# Side-chain chemistry at a minibinder interface with YafP

A surface that mixes charged and nonpolar groups poses a double problem: a binder must cover its hydrophobic patches while compensating any charges that it removes from water. The site studied here, on the putative N-acetyltransferase YafP from Roseobacteraceae, was of this kind, with acidic, basic and aromatic side chains spread over helices, strands and loops.

The target sequence was: MPIEIRPLTPEDAETAAEIFFDAVHYGTADVYSLEQRTAWAGRVVNPNGWLRKFENTSGFAADIDDSMVGFMTLDAAGYIDLAFVKAELSGRGIGKLLYRQIEARAKAENLPRLTSEASTKAKPFFMRMGWQVDKEQAVTKNGISLTNFKMSKQLDAICRSASSRTTAKQRG

The starting minibinder, 71 residues long, was: QELGIPPKPYEEHTPEEKAFIDALHARMSEINRELRALGGRDPARFARLVEELAKIRDEYHYATGDLPNPV

Predicted structure:
Amino acid sequence: MPIEIRPLTPEDAETAAEIFFDAVHYGTADVYSLEQRTAWAGRVVNPNGWLRKFENTSGFAADIDDSMVGFMTLDAAGYIDLAFVKAELSGRGIGKLLYRQIEARAKAENLPRLTSEASTKAKPFFMRMGWQVDKEQAVTKNGISLTNFKMSKQLDAICRSASSRTTAKQRG
Amino acid sequence: QELGIPPKPYEEHTPEEKAFIDALHARMSEINRELRALGGRDPARFARLVEELAKIRDEYHYATGDLPNPV
């Protein structure tokens, strides 16, 4: 079945909570323990607060047969807060389709770079999209520590040129 | 961490703690609106607002127990 990309809307909030729960519990089991996944996503789907997560952000949804199966968000600073695909549909290029729309939006808005704090599971995906790891960090919830990564991608040609020549070779 | 508000789900906070978390969210909303309104003008102000938003986002995620999360 074809994958359809559309704008994310507030009406997607409850389904987004379901996809988040599914992606964490079933999509990250190879890199996070059950205790870590439970600290992150809880024991049951909890849609409370998901409308608030969508405020002041834009994004895209991926549909199969008119059902959302994944989504990704972008705020005005170029930060990707949320990026999730149903675990059973992982590896079918859905994340890449969503990301292409996010990057196109960021470029159209003249954002100089994209940033995110990627899970250990998401890190290889962002590296394939041309991102770099800026910092490995431990984040803690309910006394449970999870490793994630601050990551970024430069979009501004001037910033990219300056960044690649920031060592002693830049003369001005 | 810096705030003394223990990290837990929003609904488990006291009314005073909820009011502080709500203020963080409201400030995030305000900064996002300002960034969109700049329209590529004033790069120094853009950079300062991006930096402020990142700090507030970290405080908000810590207080609510939300991890920053692409999967």

All structures and outcomes were computed, so each verdict reflects a prediction about the interface and not a measurement of affinity. The binder met the target through two helices and a C-terminal loop. Each mutant was compared with the parent sequence, meaning the best design available at that point.

## The helical face

The first mutant, with threonine in place of Arg36 and isoleucine in place of Phe46, was expected to hurt binding. On the binder's first helix, Arg36 had rested against target Ala76 and formed a salt bridge with Glu109, whereas threonine only grazed Ala76. On the second helix, Phe46 had covered target Leu111, but isoleucine found no lasting partner. Both smaller side chains seemed to lack reach, although their individual costs could not be separated.

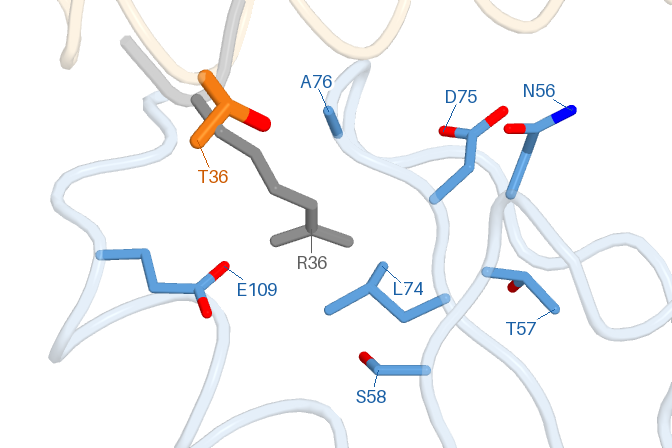
Threonine (orange) in place of binder Arg36 (gray), with target residues including Ala76 and Glu109 in blue. These views use one predicted model apiece and draw its polar contacts as dashes; only those that persist from model to model count as bonds in the text.

Valine in place of Leu35, on the first helix, was also expected to hurt. Leucine had spanned Ala76 and Ala77 in a target loop, and valine retained only Ala76. Since this mutation stood alone and preserved nonpolar character, the likeliest explanation was that leucine's extra carbon was needed to cover both alanines.

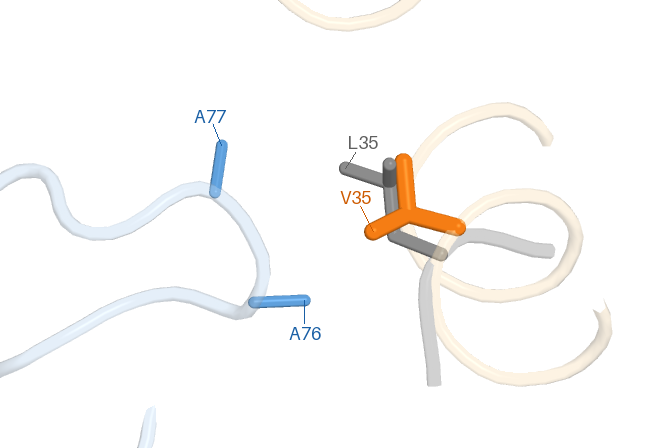
Valine in place of binder Leu35, beside target Ala76 and Ala77.

A mutant combining arginine in place of His25 with aspartate in place of Arg36 was predicted to hurt binding. His25, on the first helix, had lain against target Arg52 and Glu55 and hydrogen-bonded to the Arg52 backbone. The new arginine still touched Arg52, but brought two positive charges together. Aspartate hardly reached target Ala76 and could not replace the salt bridge to Glu109. The binder also shifted, and its Asp22 lost a salt bridge with target Arg52, so the penalty had several possible sources.

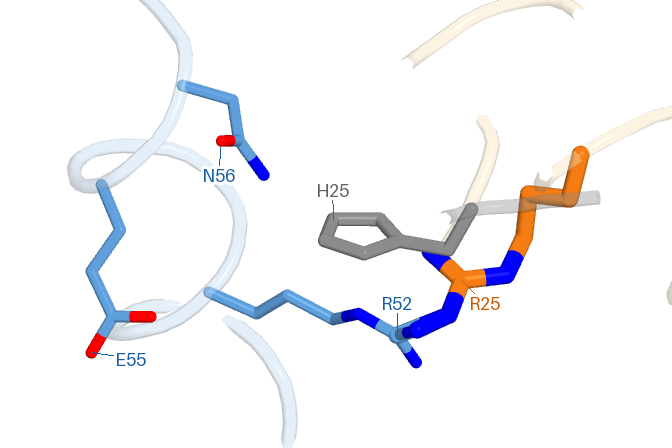
Arginine in place of binder His25, near target Arg52, Glu55 and Asn56.

## The second helix and the target's acidic patch

Isoleucine in place of Val50, together with histidine in place of Tyr60, was expected to hurt severely. Isoleucine sat against target Ala77 just as valine had, and histidine gave up only the tyrosine's faint contact with target Arg52. These small differences did not explain so large an effect.

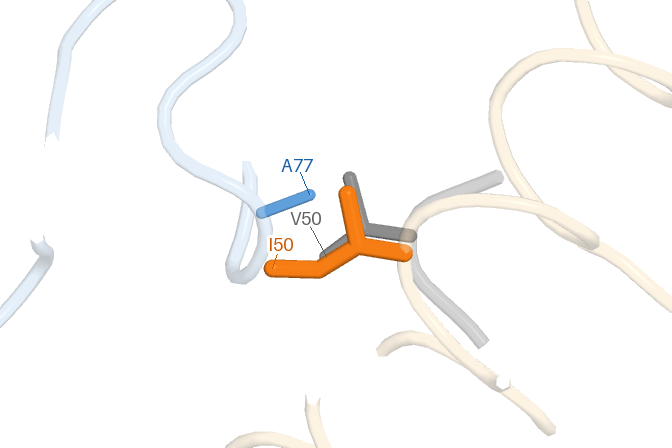
Isoleucine in place of binder Val50, next to target Ala77.

With lysine in place of Arg57 and tyrosine in place of His61, the expected effect was again to hurt binding. Lysine preserved the salt bridge to target Asp75 but lost the packing against Tyr79. His61 had only brushed target Tyr79 and Asp81, while tyrosine hydrogen-bonded to Lys53 and Asp81 and leaned on Lys53. Binder Ser29 also gained a backbone hydrogen bond to target Asn56. Added hydrogen bonds thus did not ensure a better prediction, perhaps because arginine's broad contact with the Tyr79 ring mattered more.

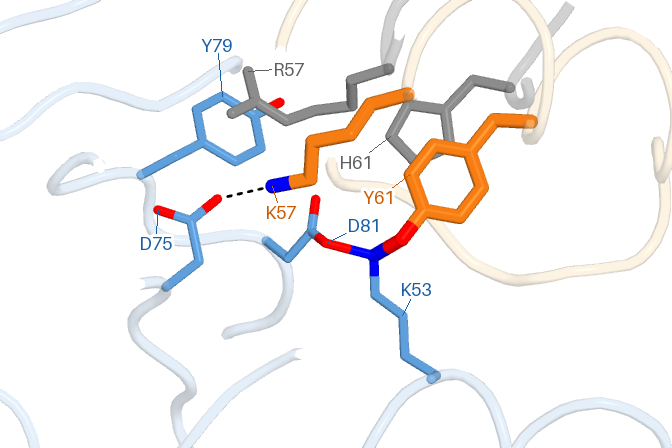
Tyrosine in place of binder His61 and lysine in place of Arg57, with target Lys53, Asp75, Tyr79 and Asp81.

Glutamate in place of Asp58 was expected to make little difference. The aspartate had sat near a like charge, target Glu117, and the longer glutamate reached target Lys150 to form a salt bridge. The cost of desolvating and ordering two flexible side chains may have offset the attraction. The parent sequence kept Asp58.

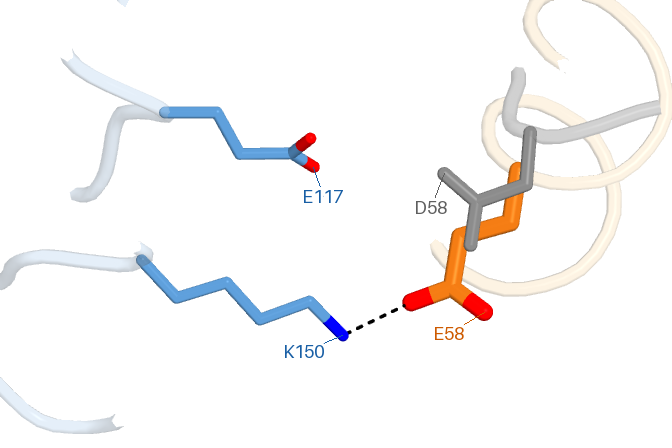
Glutamate in place of binder Asp58, with target Glu117 and Lys150.

## The C-terminal loop and its adjoining helix

Tyrosine in place of Asp66 was expected neither to help nor to hurt, and was not retained. At this position in the binder's loop, both side chains made only glancing contact with target Lys141, so the ring apparently found no surface to bury itself against.

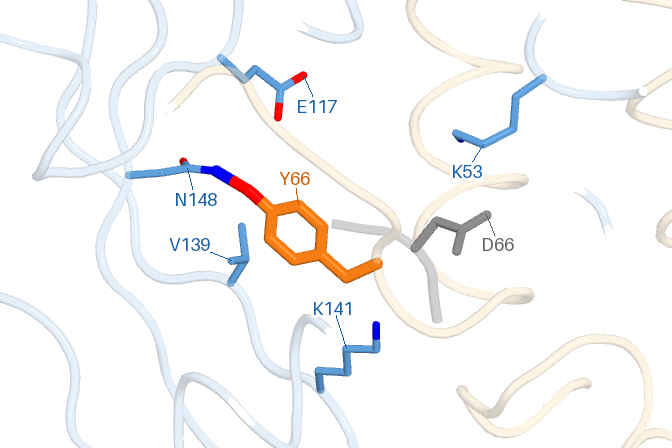
Tyrosine in place of binder Asp66, with target residues including Lys53 and Lys141.

The pairing of leucine in place of Arg57 with glutamate in place of Asn69 was expected to hurt a great deal. Leucine maintained the packing against target Tyr79 but had no charge to offer Asp75. In the loop, Asn69 had rested on target Trp40, whereas glutamate made no persistent contact. The lost salt bridge, an acid ill suited to an aromatic surface, or both could have been responsible.

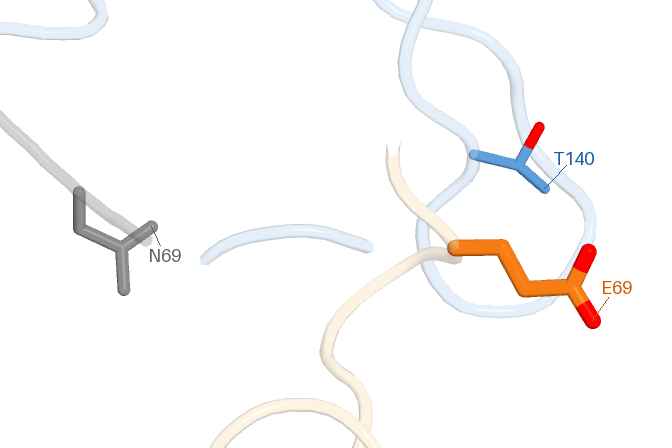
Glutamate in place of binder Asn69, with target Thr140 drawn and the earlier binder superimposed on the new pose.

Methionine in place of Asp66 left predicted binding essentially unchanged. Where aspartate had scarcely met target Lys141, methionine settled against target Trp50 and Lys53. The contacts did not reveal why this new packing brought no benefit, and the starting design remained the parent sequence.

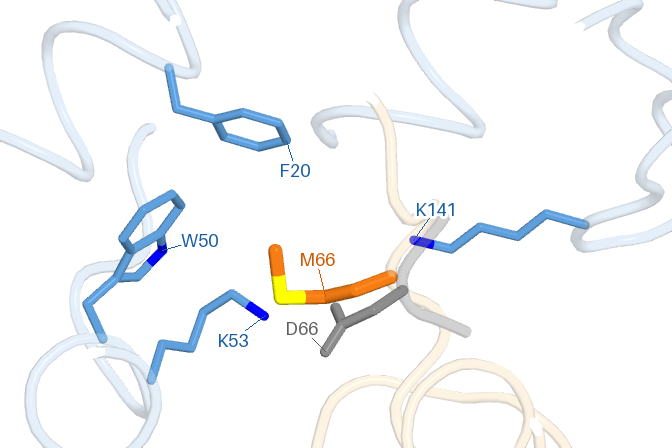
Methionine in place of binder Asp66, among target Phe20, Trp50, Lys53 and Lys141.

Arginine in place of His61, on the second helix, was expected to help. Histidine had made only marginal contact with target Tyr79 and Asp81. Arginine hydrogen-bonded to Tyr79 and formed salt bridges with both Asp81 and Glu117. Its length and positive guanidinium group probably suited these neighbouring acids in a way that histidine and the uncharged tyrosine tried earlier could not. This mutant became the parent sequence.

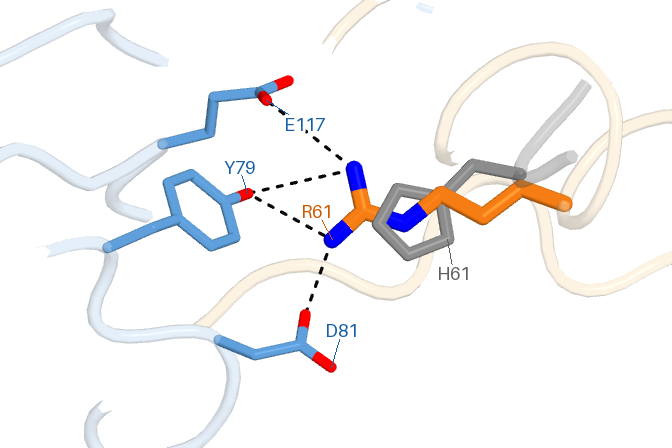
Arginine in place of binder His61, with target Tyr79, Asp81 and Glu117.

On that background, glutamate in place of Ala47 and phenylalanine in place of Asn69 were together expected to help. Ala47, on the second helix, had lacked a stable partner, and glutamate formed a salt bridge with target Arg113. In this parent, Asn69 had only skimmed target Phe20, Trp40, Lys53 and Leu82, while phenylalanine nestled against Trp40, Val139 and Leu146. Charge pairing and hydrophobic burial were both plausible contributors, though neither was tested alone. Both mutations were carried forward.

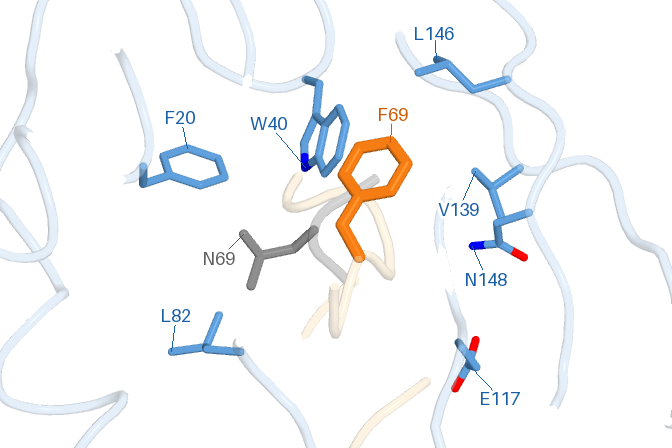
Phenylalanine in place of binder Asn69, with target residues including Trp40, Val139 and Leu146.

## Around target Arg52 and along the binder's loops

Phenylalanine in place of His25, accompanied by valine in place of Pro68, was predicted to help further. Phenylalanine stayed against target Arg52 and Glu55, though without histidine's hydrogen bond. Pro68 had touched target Val139 and made a backbone hydrogen bond to Asn148, whereas valine lay against Phe20, Lys53 and Leu82. Binder Phe69 meanwhile lost contact with target Leu146. Removing proline's constraint may have let the loop find a better nonpolar fit, but the gain belonged to the pair, and both entered the parent sequence.

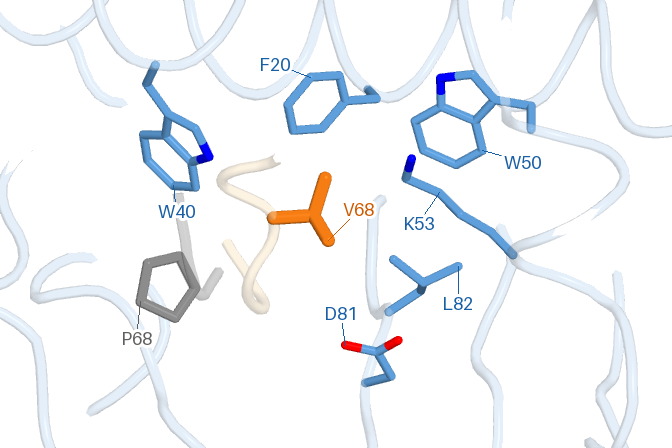
Valine in place of binder Pro68, near target Phe20, Lys53 and Leu82, with the earlier binder superimposed on the new pose.

No appreciable change was expected from serine in place of Tyr10 with arginine in place of Phe25. Serine, in the binder's N-terminal loop, lost the tyrosine's slight contact with target Arg52. Arginine lay against Arg52 despite their like charges and no longer covered Glu55. As in the previous Arg25 mutant, binder Asp22 lost its salt bridge to Arg52, and here binder Leu67 also lost its packing on target Trp40. Why these losses were tolerated was unclear, but the result cautioned against blaming Arg25 alone for the earlier penalty. Neither mutation was kept.

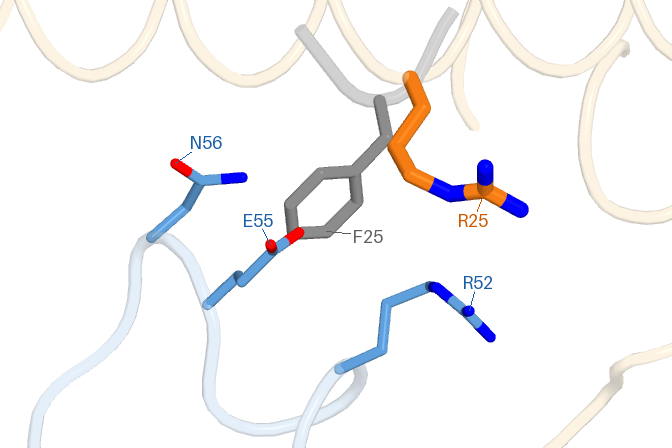
Arginine in place of binder Phe25, with target Arg52, Glu55 and Asn56.

Introducing glutamine in place of Phe25 and tyrosine in place of Pro70 was expected to hurt. Glutamine remained against target Arg52 and added hydrogen bonds to its backbone, to Glu55 and, through the main chain, to Asn56. Pro70 had fitted against target Asp81, Ala83 and Phe126, with its backbone hydrogen-bonded to Ser119, and tyrosine exchanged all this for contact with Phe84.

The effects spread along the binder. Its Leu67 lost a backbone hydrogen bond to target Trp40 and contact with Val139, and its Val68 left target Lys53. In return, binder Val71 gained contacts with target Ala83 and Ser119, and binder Tyr10 with target Arg52. Disturbed seating of the loop was a reasonable explanation, although a cost from glutamine could not be excluded.

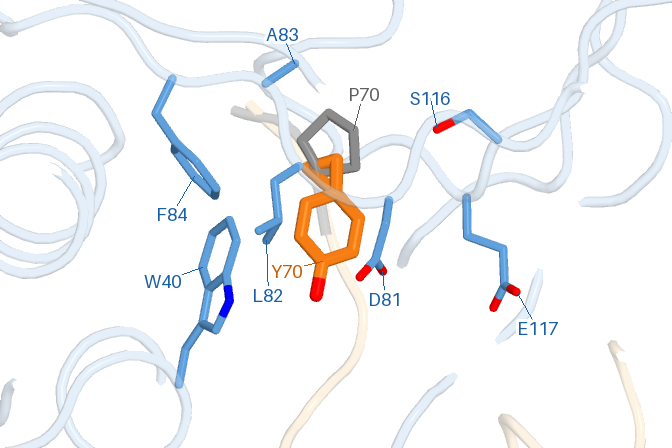
Tyrosine in place of binder Pro70, with target residues including Asp81, Ala83 and Phe84.

Tyrosine in place of Glu11 was expected to be neutral and was not adopted. The glutamate, in the N-terminal loop, had only brushed target Asn48, and tyrosine held no steady contact, suggesting a position at the margin of the interface.

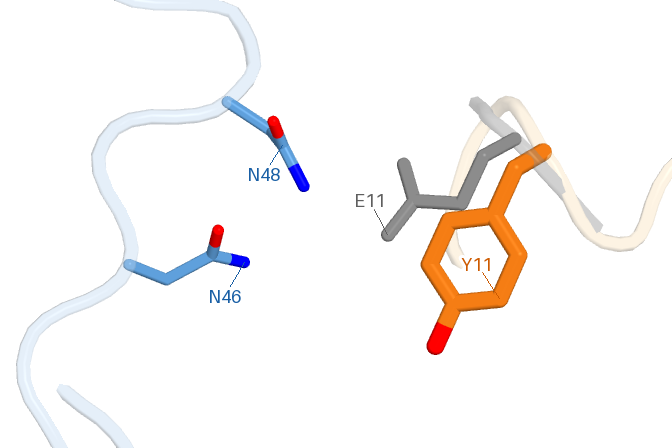
Tyrosine in place of binder Glu11, with target Asn46 and Asn48.

## The interface as a whole

The best design carried phenylalanine in place of His25, glutamate in place of Ala47, arginine in place of His61, valine in place of Pro68 and phenylalanine in place of Asn69. Together these mutations were expected to help greatly relative to the start, and the interface was predicted with confidence.

Its sequence was: QELGIPPKPYEEHTPEEKAFIDALFARMSEINRELRALGGRDPARFERLVEELAKIRDEYRYATGDLVFPV

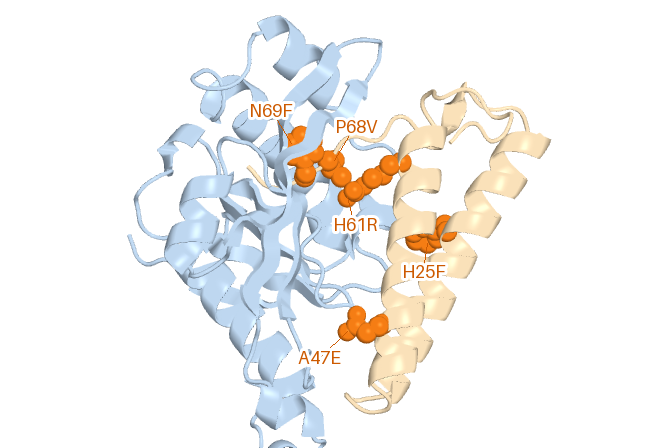
The final complex, with the target in pale blue, the binder in pale orange and the side chains that differ from the start as orange spheres.

On the helices, the predictions favored matched charges and nonpolar side chains with enough reach. The clearest case was arginine at binder position 61, facing target Asp81 and Glu117, the only gain traced to a single mutation. Glutamate at position 47, opposite target Arg113, was favored as part of a pair. Binder Leu35, Phe46 and Val50 covered the patch formed by target Ala76, Ala77 and Leu111, while binder Asp22 and Phe25 engaged target Arg52, though a ring at position 25 was not shown to be essential.

In the C-terminal loop, the predictions favored a hydrophobic run of Leu67, Val68, Phe69, Pro70 and Val71. These lay against target Phe20, Trp40, Phe84, Phe126 and Val139, with backbone hydrogen bonds to Trp40, Ala83 and Ser119. The mutations tried at binder positions 11, 58 and 66 offered little.

The predictions argued against shortening binder Leu35. Less directly, because the mutations came in pairs, they disfavored an acid at position 69, tyrosine at 70, isoleucine at 46, and isoleucine at 50 combined with histidine at 60. The same paired evidence favored keeping binder Arg36 and Arg57, which retained their packing in the best design even though their initial salt bridges were no longer seen.